A tryptophan on a helix of the target, a PII-like signaling protein from an unclassified Parabacteroides, sits one turn from a second tryptophan, with arginines and a lysine nearby. The binder is an antibody Fv, numbered sequentially along each chain. Every structure and binding effect here is computed, not measured.

Target sequence: MRTIRIYFEYGTKAGGLTRWQRAWNNRLANRLMKRCKEAGLQQVIFFNVEAGYLNGQAIQWGISEIPSPRKPQCLEITDTADNISTFLKTAKQLLENTRIIAVEKQEIIELSNL

Starting Fv: VH: EVQLVESGGGLIQPGGSLRLSCAASGLTISNNLLSWVRQAPGKGLEWVSVISNESDIGYADSVKGRFTISRDNSKNTLYLQMNSLRAEDTAVYYCARLSRDSSSWGQGTLVTVSS VL: DIQMTQSPSSLSASVGDRVTITCQASQDIEDYLNWYQQKPGKAPKLLIYDADELQTGVPSRFSGSGSGTDFTFTISSLQPEDIATYYCQQIYTPPFTFGQGTRLEIK

Backbone model:
Amino acid sequence: MRTIRIYFEYGTKAGGLTRWQRAWNNRLANRLMKRCKEAGLQQVIFFNVEAGYLNGQAIQWGISEIPSPRKPQCLEITDTADNISTFLKTAKQLLENTRIIAVEKQEIIELSNL
Amino acid sequence: EVQLVESGGGLIQPGGSLRLSCAASGLTISNNLLSWVRQAPGKGLEWVSVISNESDIGYADSVKGRFTISRDNSKNTLYLQMNSLRAEDTAVYYCARLSRDSSSWGQGTLVTVSS
Amino acid sequence: DIQMTQSPSSLSASVGDRVTITCQASQDIEDYLNWYQQKPGKAPKLLIYDADELQTGVPSRFSGSGSGTDFTFTISSLQPEDIATYYCQQIYTPPFTFGQGTRLEIK
């Protein structure tokens, strides 16, 4: 099992869009979640961020009803390395404006094996 | 709360002109994709025109060259200038914000074109 | 222009029935499809966006599915308040065309 974390800004638009599709409120988080579900990935969690920054930029505070376009977001995927590798290849264009970090050396603990 | 309020409808003769207005509150029209949609009495919905947050504009073929969509950001108001009106333009005209994860519609304003 | 062909044009069903409405695009529109409900004398209301995403506050008996050219809208258990006309709309590219509508009645 492998876990990856995909970081991007709230205002990030999904890649591969026409100018009309960019004009839609087509936030990357919504597109990624849908793609993950269609790919049949085992576990996908979207984290709501209270405060943070990416790429050394100014701190974004998360109190506003309308989030800053620079507010960080994180989508975490846990699945087999093969399933994650396949997903990343098929979604490559969608992910072009993201930062992807692999979480190393993890395992699933099955309570039935204890 | 998002509200869209249309005005400017009425009775007009063929060949005449009207300007429809859509006053917005609870949203900023310059940040949104805004459309005019019409519905002839007893008929289905027909998309008429759109203006994007980047000022890209589209029209249905049936109204190209006769209708002009515009906005005034200082008044937070969307407009539809309708020229050379025809009987088939008779409809309730709705102003709508159409987005992927939400939409808001006004109550509509009736335009009747008859001699 | 992308034509949206909606079926059936009208439909009568009983409370509790499963209702299915289909919409076919003349070209691939991916998941850029909305479903609207219009009750008599009112403006349309968005129910489903992106083919299968339920709008906030919409009851879970409503659902959508499909991608590409073939789309389905379903009411799992019809309620009396669901009397309306239902429309699909493609939002892939202008003109953002609607289907011709499906008028739903309760027996």

At the start, target W20 lies against heavy-chain L33, V50 and D56 and light-chain P94 and F96. Target W24 meets CDR-H3 and light-chain I91, and light-chain aspartates pair with target R31 and K34. Each mutant is compared with the parent sequence, the best design up to that point.

## Mutant 1

Our calculations indicate that two light-chain substitutions, D to N at position 31 and F to L at position 96, disfavor complex formation. No reliable pose emerges. N cannot supply D31's salt bridges to target R31 and K34, and L offers target W20 less surface than F96; either loss may matter.

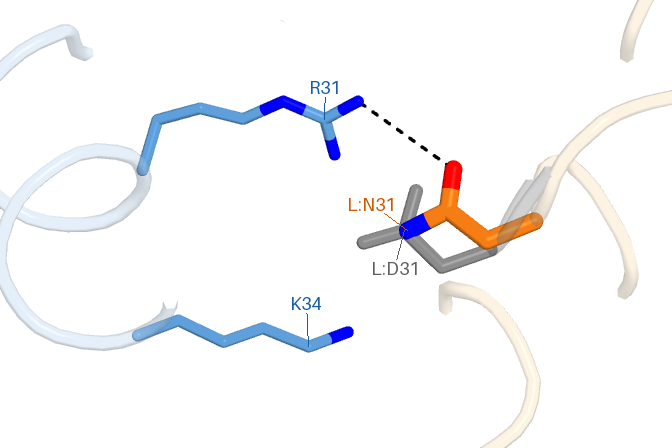
Light-chain D to N at position 31 with target R31 and K34 (old side chain gray, new orange, target residues blue). These views use one predicted model apiece and draw its polar contacts as dashes; some don't hold up in repeat predictions, and the text doesn't count them.

## Mutant 2

With heavy-chain N to R at position 31 and light-chain Y to D at position 92, predicted affinity increases. Light-chain D92 hydrogen-bonds to target Q21, where the tyrosine only packed, and a carboxylate suits that amide. The heavy-chain position has no stable contact before or after, though its contribution cannot be excluded. Both substitutions enter the parent sequence.

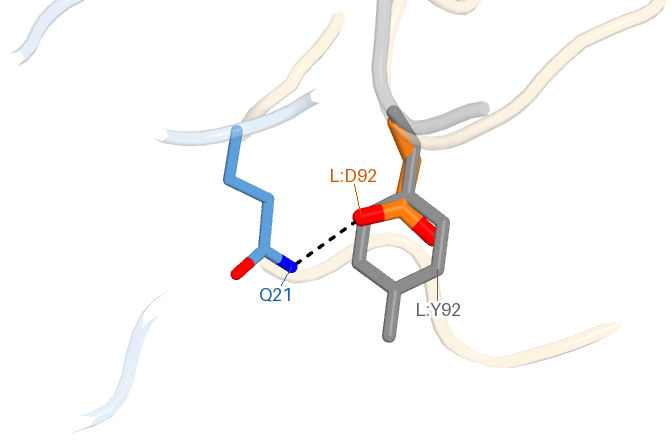
Light-chain Y to D at position 92 with target Q21.

## Mutant 3

Light-chain Y to W at position 32, together with I to K at position 91, is predicted to improve binding greatly. The tyrosine touched target Q21 and W24 and hydrogen-bonded to R31; the broader indole spreads across target L17, Q21, N26 and R31. Light-chain K91 still lies against target W24, as its long aliphatic stem allows. Heavy-chain R100 trades packing on W24 for a backbone hydrogen bond, and light-chain E53 gains a salt bridge to target K34. Both substitutions are carried forward.

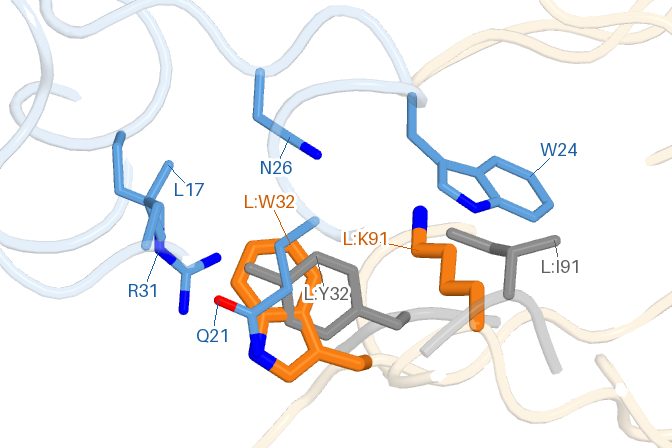
Light-chain Y to W at position 32 and I to K at position 91, with target L17, Q21, W24, N26 and R31.

## Mutant 4

The heavy chain is changed by L to G at position 98 and S to Y at position 99. What follows is a large predicted impairment of binding. L98 covered target W24, which glycine only grazes. Y99 adds a hydrogen bond to target N26, but heavy-chain R100 and light-chain W32 lose their packing there. The new bond seems a poor trade for the lost surface.

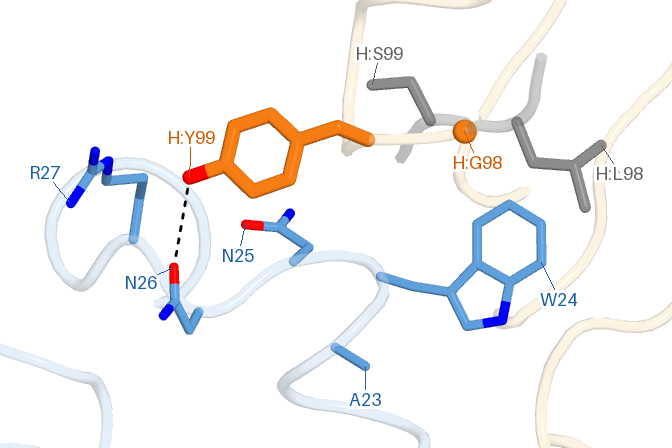
Heavy-chain L to G at position 98 and S to Y at position 99, with target A23, W24, N25, N26 and R27.

## Mutant 5

With heavy-chain I to V at position 57 and G to I at position 58, the binder is expected to bind much less tightly. Both original residues skim target W20. V57 loses steady contact, while I58 packs against the ring, as heavy-chain L33 and S52 now do. These added contacts leave the decline unexplained.

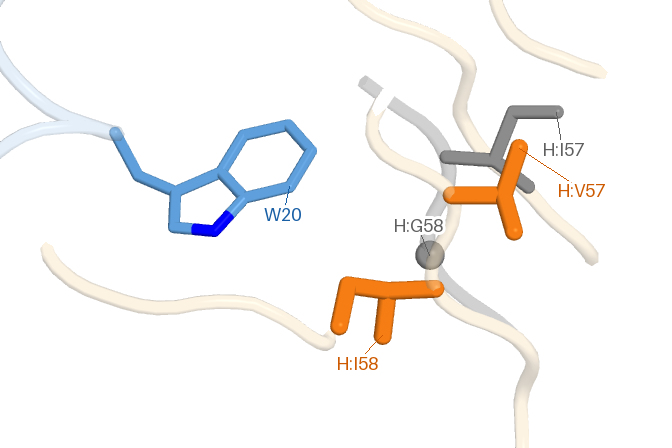
Heavy-chain I to V at position 57 and G to I at position 58, with target W20.

## Mutant 6

Calculations indicate that light-chain W to Y at position 32 and K to L at position 91 strongly disfavor complex formation. The restored tyrosine reaches target Q21 and W24 but gives up L17, N26 and R31. L91 packs against W24 as lysine did, while heavy-chain R100 loses its backbone bond there. This supports the W32 and K91 pairing without separating their roles.

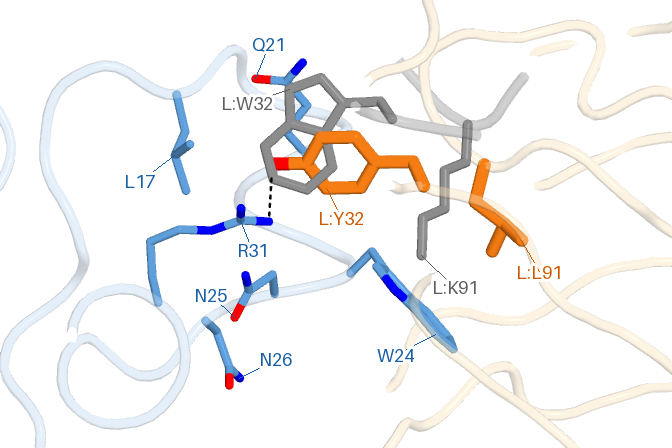
Light-chain W to Y at position 32 and K to L at position 91, with target L17, Q21, W24, N25, N26 and R31.

## Mutant 7

For heavy-chain L to E at position 98 with light-chain D to W at position 92, modelled affinity decreases sharply. The complex has no dependable pose. Plausibly, glutamate is a poor replacement for leucine against target W24, and a bulky indole cannot accept a hydrogen bond from target Q21 as aspartate can.

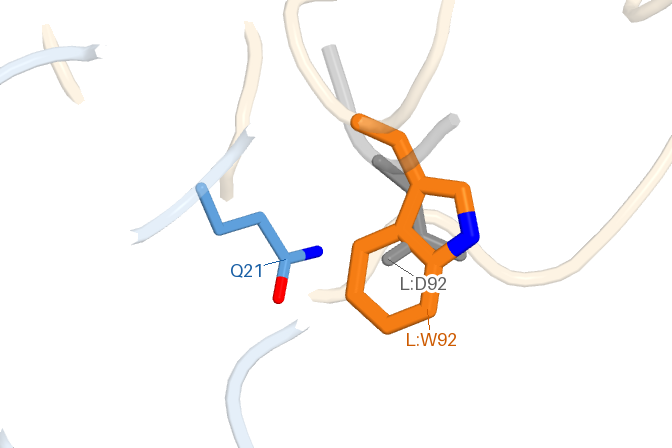
Light-chain D to W at position 92 with target Q21.

## Mutant 8

Heavy-chain D to F at position 56, with light-chain P to W at position 94, is predicted to impair binding severely. The placement of the Fv becomes uncertain. Phenylalanine cannot keep D56's salt bridge to target R19, and tryptophan may crowd the space where compact P94 meets target W20.

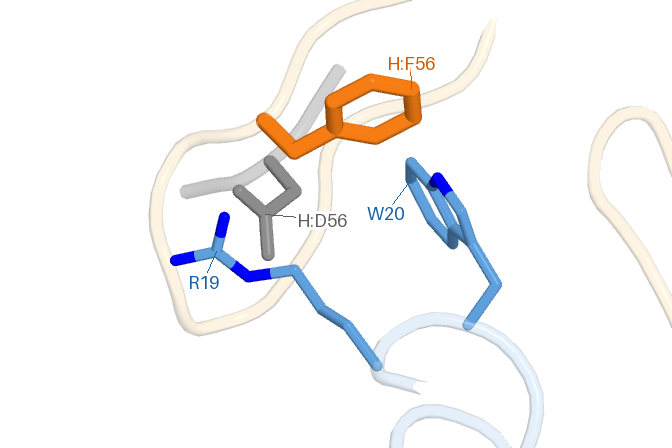
Heavy-chain D to F at position 56, laid onto the parent's pose, with target R19 and W20.

## Mutant 9

The substitutions are heavy-chain E to A at position 54 and light-chain E to W at position 53. The computed result is a large impairment of binding. Heavy-chain position 54 has no steady contact in either form. Light-chain W53 still packs against target K34 but loses the salt bridge, suggesting that charge matters here. Packing on target N26 also disappears.

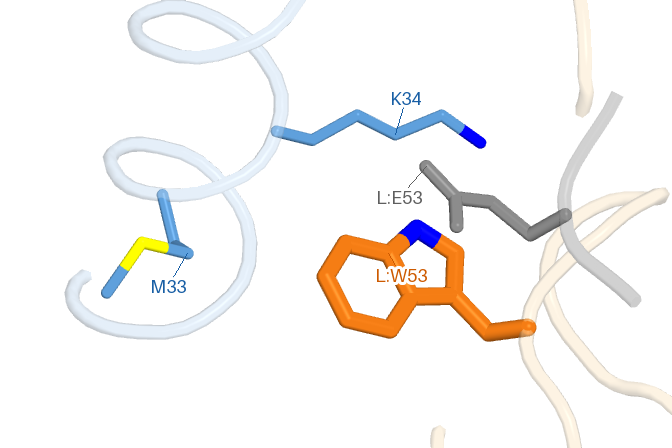
Light-chain E to W at position 53 with target M33 and K34.

## Mutant 10

With heavy-chain I to R at position 57 and light-chain W to N at position 32, the binder is expected to bind less tightly. R57 only brushes target W20, as isoleucine did. Small N32 merely grazes target Q21, abandoning the patch the indole covered, and light-chain E53 loses its salt bridge. The missing ring is a likely cause.

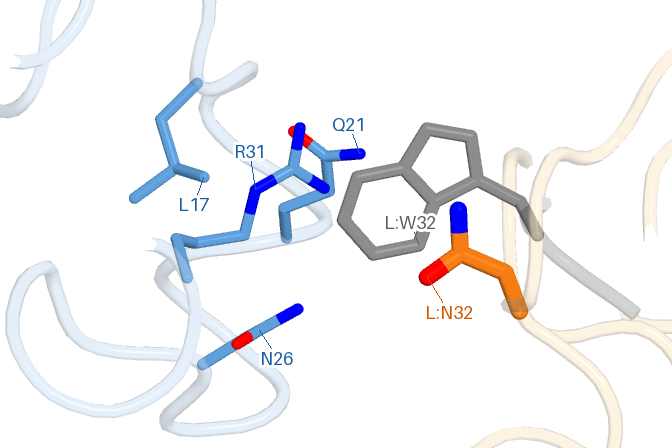
Light-chain W to N at position 32 with target L17, Q21, N26 and R31.

## Mutant 11

Our calculations indicate that heavy-chain D to W at position 56 and S to Y at position 99 strongly disfavor the complex. W56 keeps the packing on target R19 and W20 but not the salt bridge to R19. Y99 hydrogen-bonds to target N25, which serine hardly reached, while light-chain D50 and E53 lose contacts with target K34. Aromatic bulk apparently fails to repay the lost charge pairs.

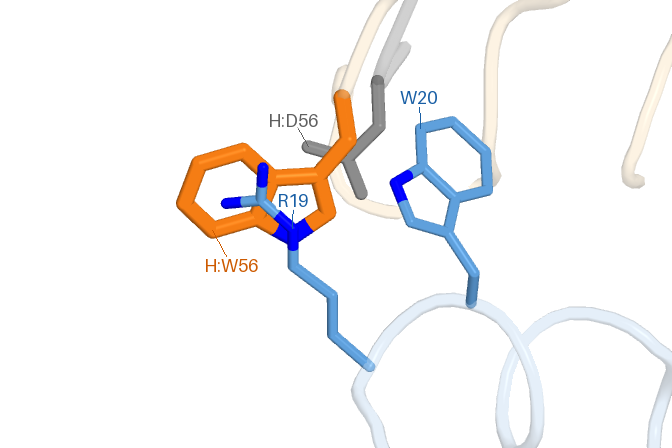
Heavy-chain D to W at position 56 with target R19 and W20.

## Mutant 12

With heavy-chain I to T at position 57 and light-chain N to F at position 34, predicted affinity falls steeply. No trustworthy pose is found. The original residues only skim target W20 and W24, respectively, so their contacts explain little; they may instead support the binder's loops.

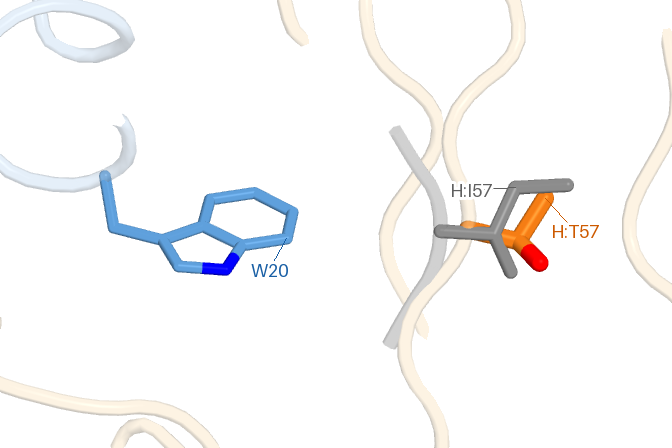
Heavy-chain I to T at position 57, laid onto the parent's pose, with target W20.

## Mutant 13

Heavy-chain V to F at position 50, with light-chain P to M at position 94, is predicted to weaken binding greatly. Both larger residues still pack against target W20, but heavy-chain D56 loses its packing on target R19 and W20, and light-chain E53 its salt bridge. New contacts appear with target K13 and W24. The added bulk may shift how W20 is seated.

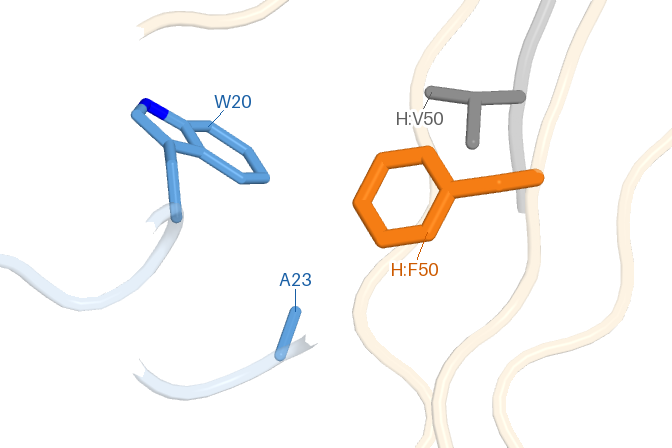
Heavy-chain V to F at position 50 with target W20 and A23.

## Mutant 14

The binder is changed by heavy-chain G to K at position 58 and light-chain E to D at position 30. What follows is a predicted enhancement of binding. K58 packs against target W20, which glycine hardly touched. Light-chain E30 only grazed target Q21, whereas the shorter D30 forms salt bridges with target R31 and R35. Isoleucine at heavy-chain 58 also reached W20 in a losing mutant, so that contact alone seems insufficient. Both substitutions join the parent sequence.

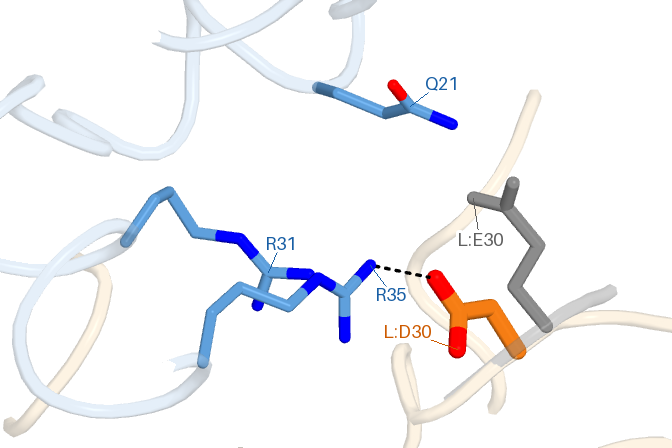
Light-chain E to D at position 30 with target Q21, R31 and R35.

## Mutant 15

With heavy-chain L to I at position 33 and D to S at position 56, the binder is expected to bind far less tightly. Its pose is unresolved. Serine removes the charge facing target R19, and beta-branched isoleucine may fit target A23 and W24 less well than leucine.

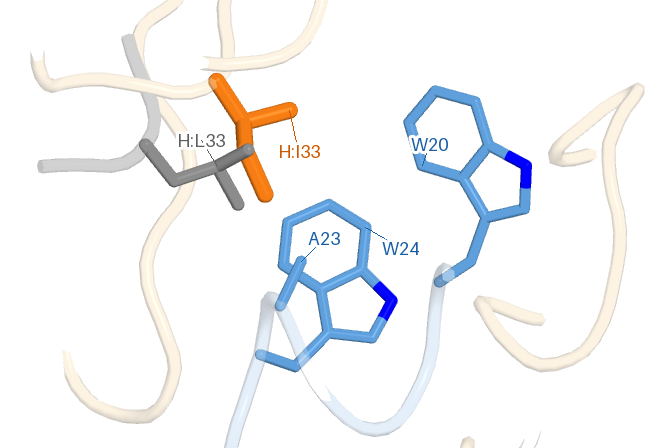
Heavy-chain L to I at position 33 with target W20, A23 and W24.

## Mutant 16

Calculations indicate that heavy-chain S to R at position 52 and light-chain D to E at position 31 strongly disfavor complex formation. There is no credible pose. Arginine may not fit where serine just touches target W20 and A23. Light-chain D31 pairs with target R31 but lies near target E38, so a longer acid could increase repulsion.

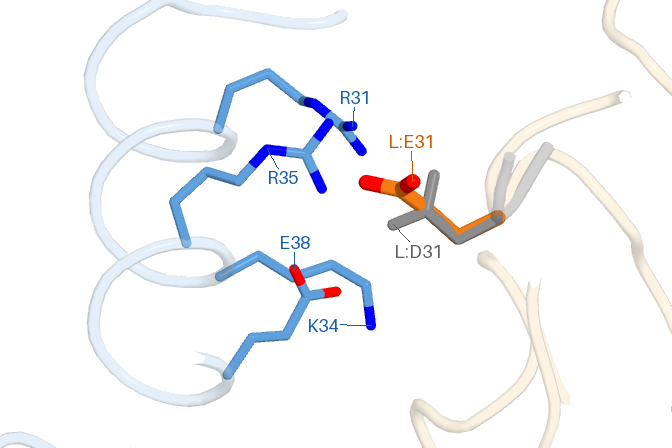
Light-chain D to E at position 31, laid onto the parent's pose, with target R31, K34, R35 and E38.

## What the predictions favor

Mutant 14 is the best design overall, with a confidently modelled interface and far better predicted binding than the start. It carries heavy-chain R31 and K58 and light-chain D30, W32, K91 and D92.

Final Fv: VH: EVQLVESGGGLIQPGGSLRLSCAASGLTISRNLLSWVRQAPGKGLEWVSVISNESDIKYADSVKGRFTISRDNSKNTLYLQMNSLRAEDTAVYYCARLSRDSSSWGQGTLVTVSS VL: DIQMTQSPSSLSASVGDRVTITCQASQDIDDWLNWYQQKPGKAPKLLIYDADELQTGVPSRFSGSGSGTDFTFTISSLQPEDIATYYCQQKDTPPFTFGQGTRLEIK

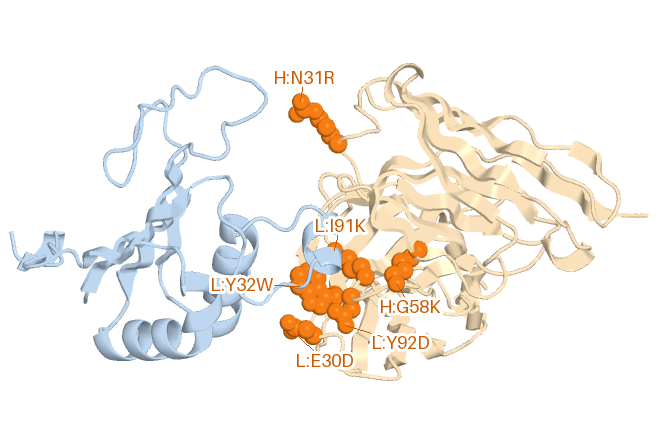
The final complex, target pale blue and binder pale orange, with side chains that differ from the start as orange spheres.

Substitutions came in pairs, so individual preferences are inferences. The predictions favor close packing around the two target tryptophans: heavy-chain V50 and K58 and light-chain P94 and F96 at W20, and heavy-chain L33 and L98 and light-chain K91 at W24, whose backbone bonds to heavy-chain R100. Light-chain position 32 suits a broad indole spanning target L17, Q21, N26 and R31, with light-chain D92 hydrogen-bonding to Q21.

The target's basic residues call for acids: heavy-chain D56 for R19, light-chain D30 and D31 for R31, light-chain D30 also for R35, and light-chain D52 and E53 for K34. The predictions argue against neutralizing heavy-chain D56 or light-chain D31 and E53, lengthening light-chain D31, enlarging heavy-chain V50 or light-chain P94, replacing heavy-chain I57 or L98, and placing tyrosine at heavy-chain 99.